# Antibody substitutions at a loop and its flanking strands in an MmgE/PrpD family protein

An asparagine in a short loop between two strands is the most distinctive residue of this site, and it takes hydrogen bonds from both chains of the starting antibody Fv. The target is an MmgE/PrpD family protein from Mastigocoleus sp. MO_188.B34, possibly a single domain of it. The structures and binding effects described here are plausible, but all are computed and none is measured.

Target: MNNEFTEWSQSLAEQAQKEVQQEIAMHKLNGQPIFYEEDNMLIMENPDGKRFEYRLEDGKVQIIRELDK

Starting design: VH: EVQLVESGGGLVQPGKSLKLSCEASGFIFGIFGMHWVRQAPGRGLESVAYINHDGSSTKYADAVKGRFTVSRDNAKNLLFLQMNILKSEDTAMYYCARITTQSSYWGQGTMVTVSS VL: DIQMTQSPSSLPASLGDRVTINCQASQDIGDRLNWYQQKPGKAPKLLIYYADKLDDGVPSRFSGSGSGRDSSFTISSLESEDIGSYYCQQVKKSLTTFGPGTKLEIK

Computed backbone of the complex, before any changes:
Amino acid sequence: MNNEFTEWSQSLAEQAQKEVQQEIAMHKLNGQPIFYEEDNMLIMENPDGKRFEYRLEDGKVQIIRELDK
Amino acid sequence: EVQLVESGGGLVQPGKSLKLSCEASGFIFGIFGMHWVRQAPGRGLESVAYINHDGSSTKYADAVKGRFTVSRDNAKNLLFLQMNILKSEDTAMYYCARITTQSSYWGQGTMVTVSS
Amino acid sequence: DIQMTQSPSSLPASLGDRVTINCQASQDIGDRLNWYQQKPGKAPKLLIYYADKLDDGVPSRFSGSGSGRDSSFTISSLESEDIGSYYCQQVKKSLTTFGPGTKLEIK
């Protein structure tokens, strides 16, 4: 696996900080999704709280499925 | 570049304690869960502990429950494994790892030897 | 916990052989399965994720298949650099578990 996640995370960094809690708060205030891992699974969470499993393909986010709350 | 560097291994007597550390760099540490995996000499890989991205959830292998505690300091990019009441069967190389359904990054390991 | 088994435990083979390693889970893990190669004294190297996806830079002679409880890993034509130990790993649950390993040796 190359450094695609780090590059993708850094492309988001224009609005984000390295500290996770500050990053989460800033993304929610800006109306942007947040990205994290839980139980080995890559998760995208929208500002409305909906959560999706995603996969990185060629540095791009691909949604696999919506997750239950 | 993702880097994970373990430290804190060594020779200890049974019943004693040891604390391992793992320093992470090259990625946003606080959005990933982290794993400790061990390998006894000449043996296979064994998961030891998992901690989620913010430290609110931990899981342990049955062999270490009640003796080992995984923790993290996201402000310092550090992962820890507190090992109490060590036994000879805990002798192993201990790896810090970032494991997902899509990727796996491992440190070089730190050796723990429990022997009288 | 999800128990993982592997067969065979030791696999002597000749260069150019087709090699298959099988992995079984105690319950349905879907495609949440990784395959690793490990050389002596080194950390494991991820070869396959999602049961059948090659990690970047992994040669195409490696492949994986399966889902649910039964998975397999194949080297289509064994090369000398493929000697080592191979592990499957379920990643469906947060505490992952590994198969016991397969030691691949040249006959």

Numbering is sequential along each chain, and antibody residues are labelled heavy or light. The asparagine is target N40, which follows an acidic stretch, E37, E38 and D39. A neighbouring target strand presents E53, R55 and L56. Each variant is made from, and compared with, the best design so far, called the working design.

## Heavy F32M

Heavy F32, in CDR-H1, packs against target F5 and E37. With F32M, the predicted hold of the binder on the target is essentially unchanged. Methionine lies against target L42 in a shifted pose, where some contacts form and others break, perhaps cancelling out. The working design keeps phenylalanine.

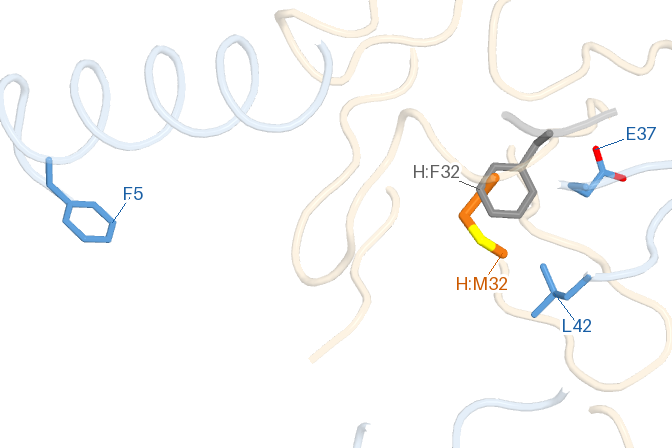
Heavy F32M with target F5, E37 and L42; in close-ups the old side chain is gray, the new one orange and the target's residues blue. Only one of the repeated predictions is pictured each time, with dashes for its possible hydrogen bonds; the text counts only contacts that most of the models share.

## Heavy H53R

Heavy H53, in CDR-H2, only grazes target Y36 and E37. H53R is predicted to leave the binder binding more tightly. The pose shifts, and arginine packs on target Y36, hydrogen-bonds to the E37 backbone and forms a salt bridge with E38. Its length and positive charge probably suit this acidic stretch. The substitution is carried forward.

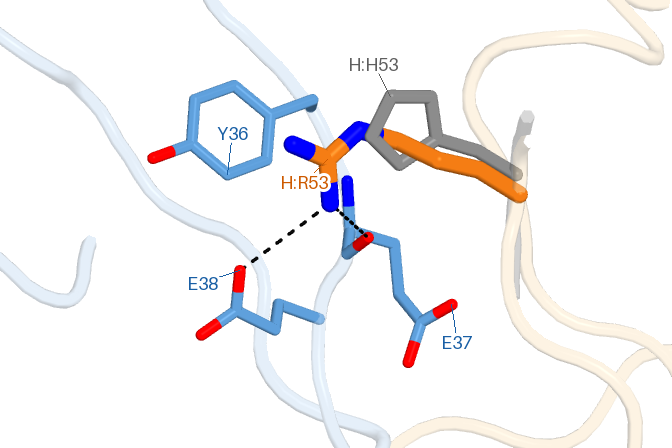
Heavy H53R with target Y36, E37 and E38.

## Light K93E

Light K93, in CDR-L3, hydrogen-bonds to target N40 through its backbone. Following K93E, the target is expected to be bound about as well as by the working design. Glutamate makes the same backbone bond, which likely explains why reversing the charge matters so little. Lysine stays.

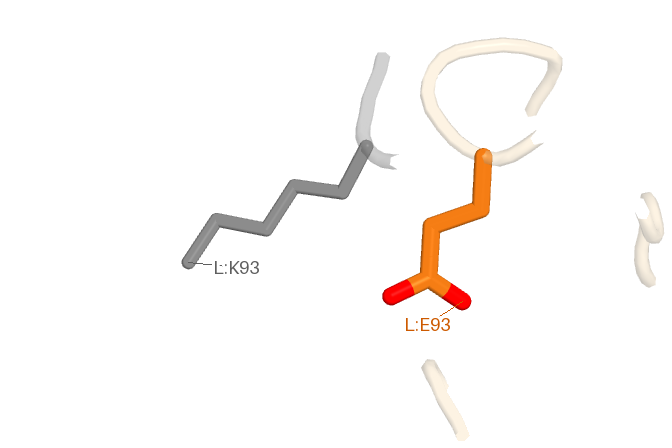
Light K93E, with no target residue close enough to be drawn.

## Heavy Q102Y

Heavy Q102, in CDR-H3, packs on target L42 and R55 and hydrogen-bonds to the Y54 backbone. Bearing Q102Y, the binder is predicted to bind less strongly. Tyrosine rests on target R55 and I64 without that bond, and in the shifted pose heavy R53 loses its bond to the target E37 backbone. The ring seems a poor replacement for an amide that can reach the main chain, and glutamine is retained.

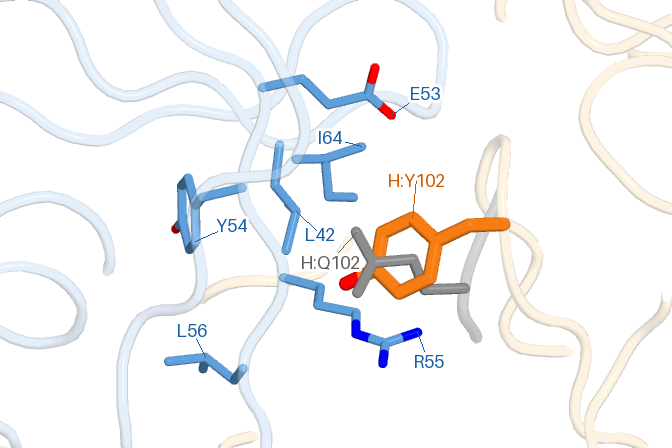
Heavy Q102Y with target L42, E53, Y54, R55, L56 and I64.

## Light Y49F

Light Y49, a framework residue, makes only glancing contact with target R55. With Y49F, the modelled hold on the target stays about the same. Phenylalanine packs on R55, but neither this contact nor the missing hydroxyl appears to count for much. The substitution is not adopted.

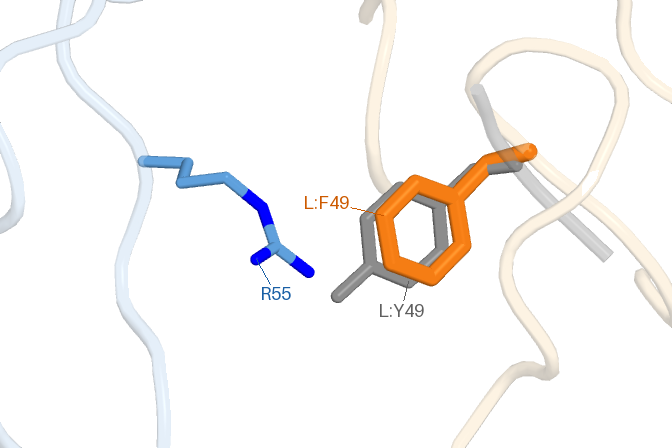
Light Y49F with target R55.

## Heavy I31K and light R32K

Heavy I31, in CDR-H1, packs on target Y36 and shares a backbone hydrogen bond with E37. Light R32, in CDR-L1, forms a salt bridge with target E53 but lies near the like charge of R65. Together, I31K and R32K are predicted to leave the binder binding more tightly.

Heavy K31 preserves the old contacts, adds packing on target I24 and hydrogen-bonds to the F35 backbone. Light K32 keeps the salt bridge, remains near target R65 and gains packing on M41. Either lysine could account for the gain, and both enter the working design.

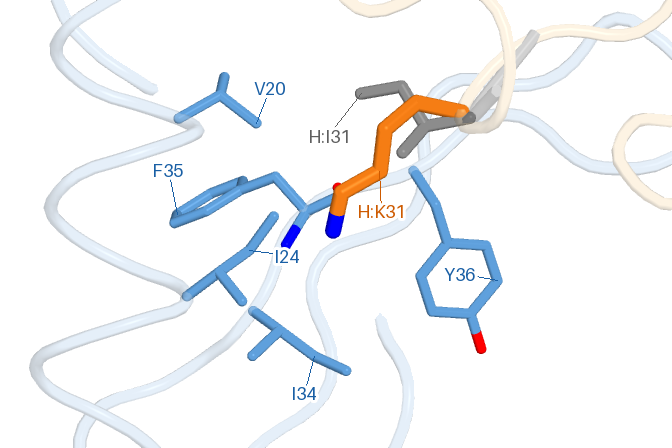
Heavy I31K with target V20, I24, I34, F35 and Y36, the old binder laid onto the new pose.

## Light S94H

Light S94, in CDR-L3, hydrogen-bonds through its backbone to target N40. Following S94H, the target is expected to be bound far worse than by the working design. Histidine packs on target D39, but the backbone bond disappears, as does the bond from heavy H35 to N40. A bulky side chain probably disturbs the fit around this loop. Serine is kept.

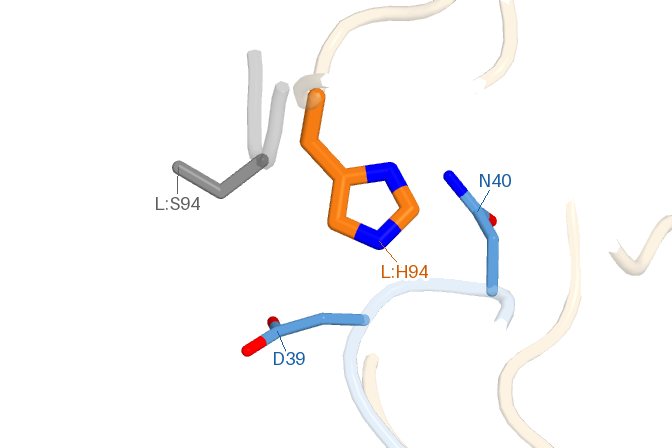
Light S94H with target D39 and N40.

## Light K32T

Light K32 packs on target M41 and pairs with E53, close to R65. Bearing K32T, the binder binds less strongly in the prediction. Threonine makes no lasting contact with the target, and the pose shifts. The salt bridge and packing evidently outweigh any repulsion from target R65, so lysine remains.

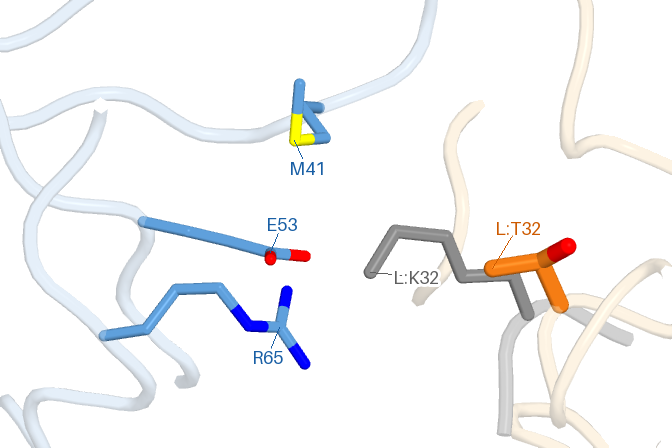
Light K32T with target M41, E53 and R65.

## Light Y49L and Y50H

Light Y49 brushes target L56, while light Y50, in CDR-L2, hydrogen-bonds to target E53 and packs on R55 and I64. With Y49L and Y50H, the computed hold on the target loosens. The pose shifts, leucine has no stable contact, and histidine only skims target R55. Losing the light Y50 contacts is a plausible cause, although the two effects cannot be separated. Both tyrosines stay.

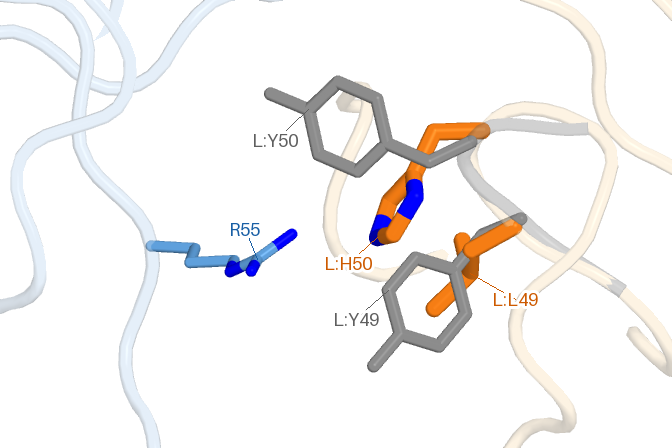
Light Y50H and Y49L with target R55, the old binder laid onto the new pose.

## Heavy R53N

Heavy R53 engages target Y36, the E37 backbone and E38. R53N is predicted to leave the binder binding less tightly. Asparagine scarcely reaches target E37, and heavy K31 loses its bond to the target F35 backbone. Like the original histidine, asparagine presumably lacks the reach and firm positive charge to pair with target E38. Arginine is retained.

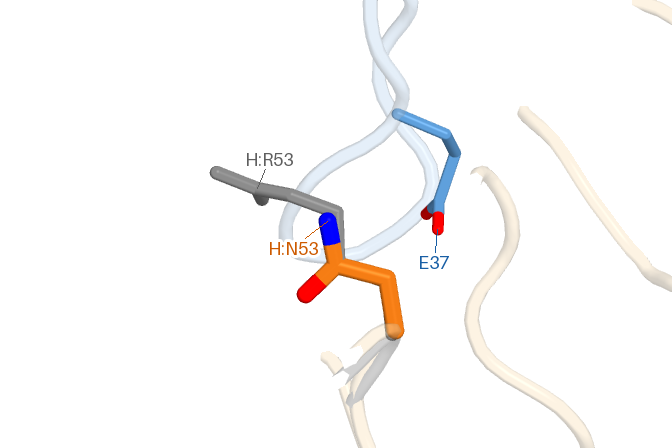
Heavy R53N with target E37, the old binder laid onto the new pose.

## Heavy R53F and T100I

Heavy R53 spans target Y36 to E38, and heavy T100, in CDR-H3, packs on target L42. Following R53F and T100I, the target is expected to be bound far worse than by the working design. Phenylalanine keeps the packing on target Y36 but loses the hydrogen bond and salt bridge. Isoleucine touches target E37 and N40 as well as L42. Both put nonpolar bulk beside polar groups, and either may be costly. Neither is kept.

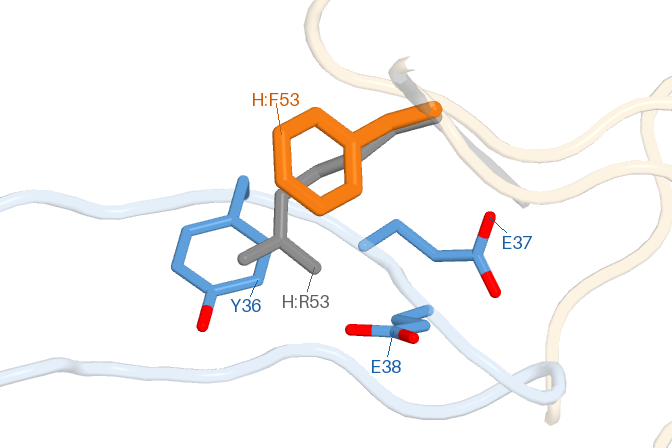
Heavy R53F with target Y36, E37 and E38, the old binder laid onto the new pose.

## Heavy T101F

Heavy T101, in CDR-H3, shares a backbone hydrogen bond with target N40 and packs on N40 and M41. Bearing T101F, the binder is predicted to bind more strongly. Phenylalanine preserves these contacts and extends to target E53. In the shifted pose, light K32 leaves target M41 and is no longer close to R65. The ring probably covers the surface between loop and strand more fully, and it joins the working design.

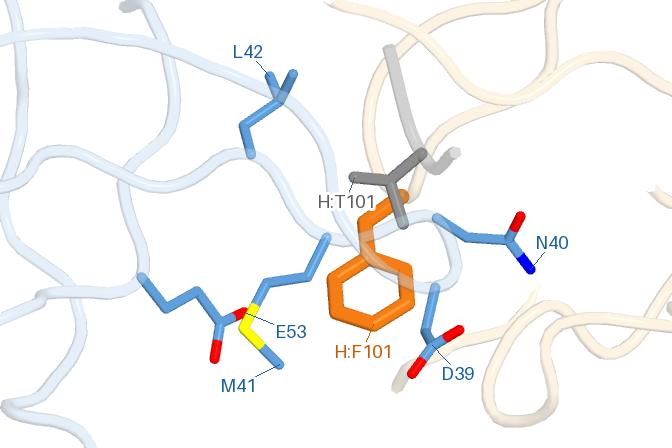
Heavy T101F with target D39, N40, M41, L42 and E53.

## Heavy T100I and F101Y

Heavy T100 rests on target L42, and heavy F101 contacts target N40, M41 and E53. With T100I and F101Y, the predicted hold on the target loosens sharply. Tyrosine makes the same contacts as phenylalanine, isoleucine again spreads onto target E37 and N40, and light Y50 loses its bond to target E53 as the pose shifts. T100I appears in both of these poorly faring pairs, which makes it suspect, but it is not tested alone. The pair is discarded.

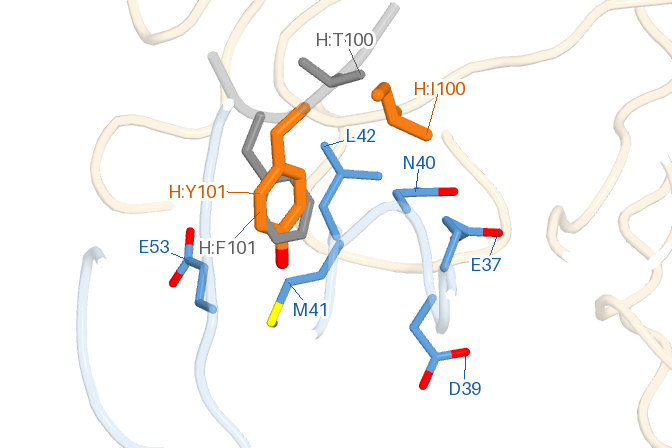
Heavy F101Y and T100I with target E37, D39, N40, M41, L42 and E53.

## Light S94M

In the working design, light S94 packs on target D39 and bonds through its backbone to N40. S94M is predicted to leave the binder binding far less tightly. Methionine packs on both residues, but the pose shifts and the backbone bonds from light positions 93 and 94 to target N40 are lost. As with histidine, a larger side chain seems to cost hydrogen bonds that packing cannot replace. Serine stays.

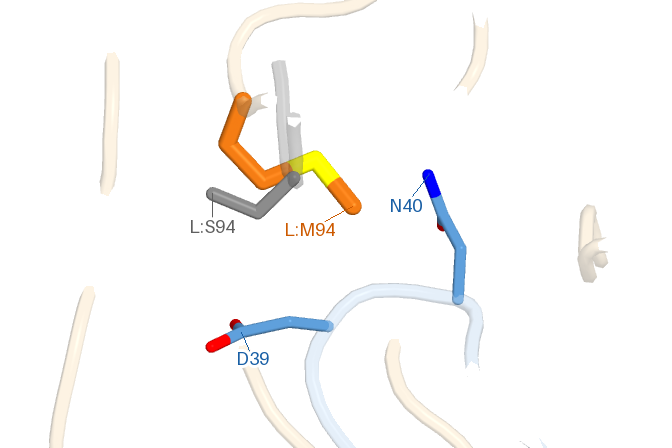
Light S94M with target D39 and N40.

## Heavy F29Y

Heavy F29, in CDR-H1, has no persistent contact with the target. Following F29Y, the target is expected to be bound about as well as by the working design. Tyrosine also stays out of the interface. The shifted pose gives heavy K31 a salt bridge with target E23, without evident benefit, and the substitution is set aside.

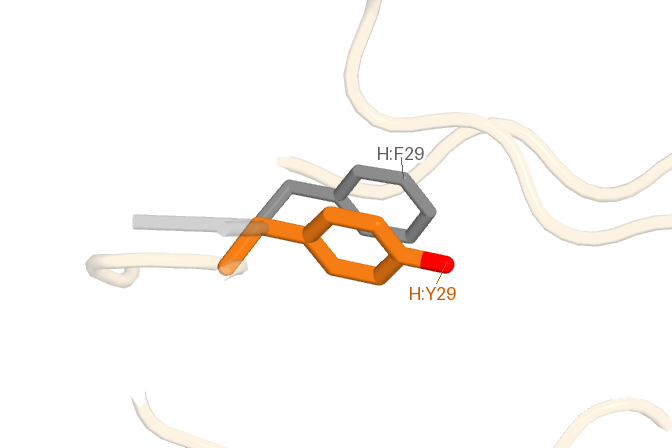
Heavy F29Y, with no target residue close enough to be drawn.

## Heavy F32L

Heavy F32 now packs on target E37. Bearing F32L, the binder is predicted to bind far less strongly. Leucine also packs on E37, so the contacts do not explain the loss. Methionine was tolerated in the starting design, which argues against a strict need for a ring. Phenylalanine is kept.

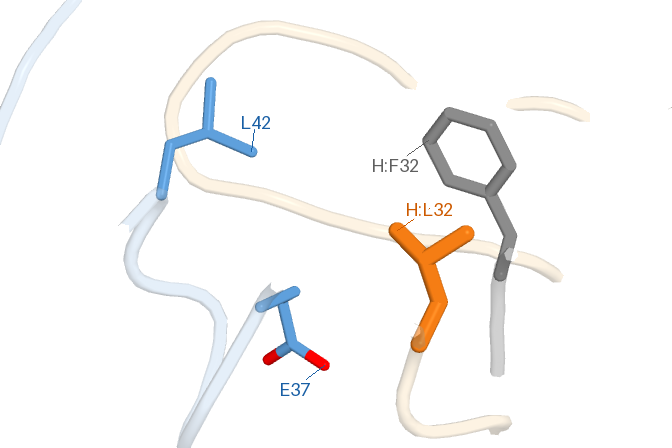
Heavy F32L with target E37 and L42.

## Heavy Q102D

Heavy Q102 now packs on target R55 and L56 and hydrogen-bonds to the L56 backbone. With Q102D, the modelled hold on the target loosens greatly. The pose shifts, and aspartate makes only marginal contact with target L42, R55 and L56, forming no salt bridge with R55. Like tyrosine, it loses the main-chain bond, suggesting that the length and amide of glutamine matter more than an opposite charge. Glutamine remains.

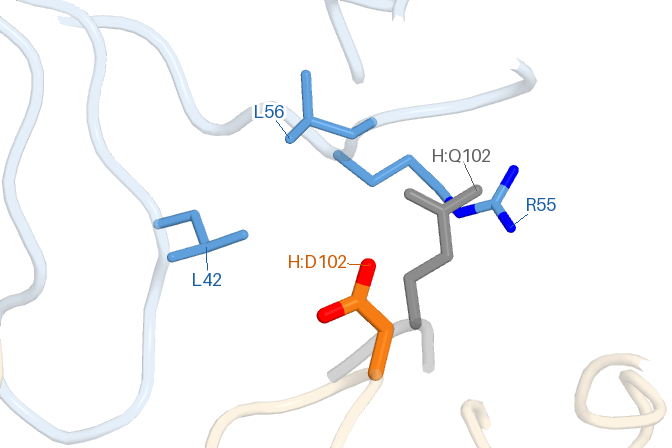
Heavy Q102D with target L42, R55 and L56.

## Heavy G30P

Heavy G30, in CDR-H1, makes no sustained contact with the target. G30P is predicted to leave the binder binding about as tightly. Proline touches target Q17 in a shifted pose, but this peripheral contact apparently adds little. Glycine is retained.

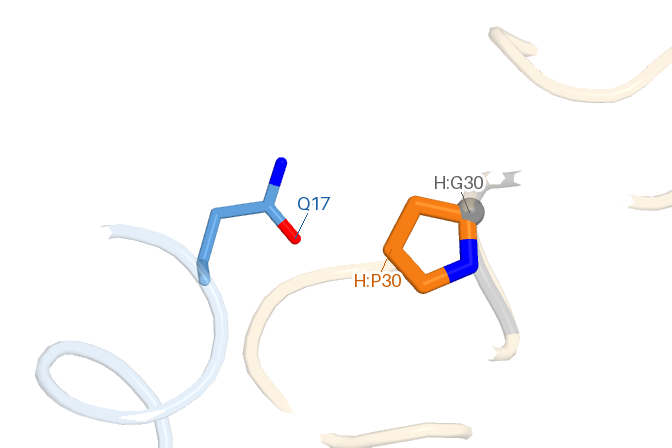
Heavy G30P with target Q17, the old binder laid onto the new pose.

## The resulting design

The best design carries heavy I31K, H53R and T101F with light R32K. It is predicted to bind far better than the starting design, and its interface is modelled with confidence.

Final design: VH: EVQLVESGGGLVQPGKSLKLSCEASGFIFGKFGMHWVRQAPGRGLESVAYINRDGSSTKYADAVKGRFTVSRDNAKNLLFLQMNILKSEDTAMYYCARITFQSSYWGQGTMVTVSS VL: DIQMTQSPSSLPASLGDRVTINCQASQDIGDKLNWYQQKPGKAPKLLIYYADKLDDGVPSRFSGSGSGRDSSFTISSLESEDIGSYYCQQVKKSLTTFGPGTKLEIK

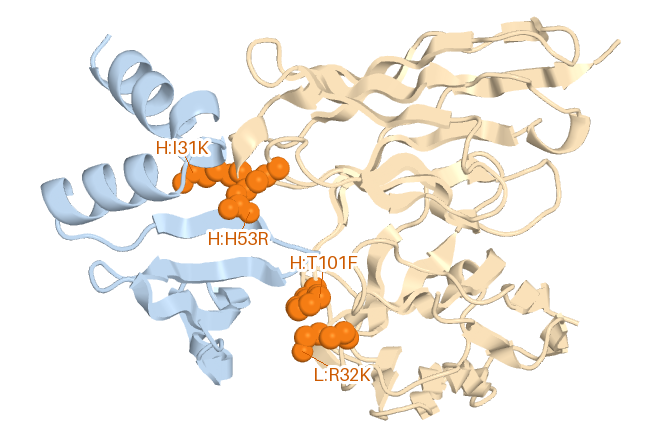
The whole final complex, with the target pale blue, the binder pale orange and the side chains that differ from the start as orange spheres.

## What the target wants from a binder

The predictions favor a binder that surrounds target N40 with hydrogen bonds, from heavy H35 and the backbones of heavy F101 and light V91, K93 and S94. Serine is preferred at light 94, phenylalanine improves on threonine at heavy 101, and the charge at light 93 matters little.

Along target F35 to E38, they favor arginine at heavy 53, with phenylalanine retained at heavy 32. On the neighbouring strand, they favor a long positive side chain at light 32 and tyrosine at light 50, both facing target E53, and glutamine at heavy 102 to reach the target backbone. Lysine at heavy 31 and light 32 is favored over the starting residues as a pair.

The predictions argue against bulk at light 94, short or uncharged residues at heavy 53, threonine at light 32, leucine at heavy 32, and tyrosine or aspartate at heavy 102. Isoleucine at heavy 100 is also doubtful. Across the site, added packing is seldom predicted to help when it costs a hydrogen bond or salt bridge.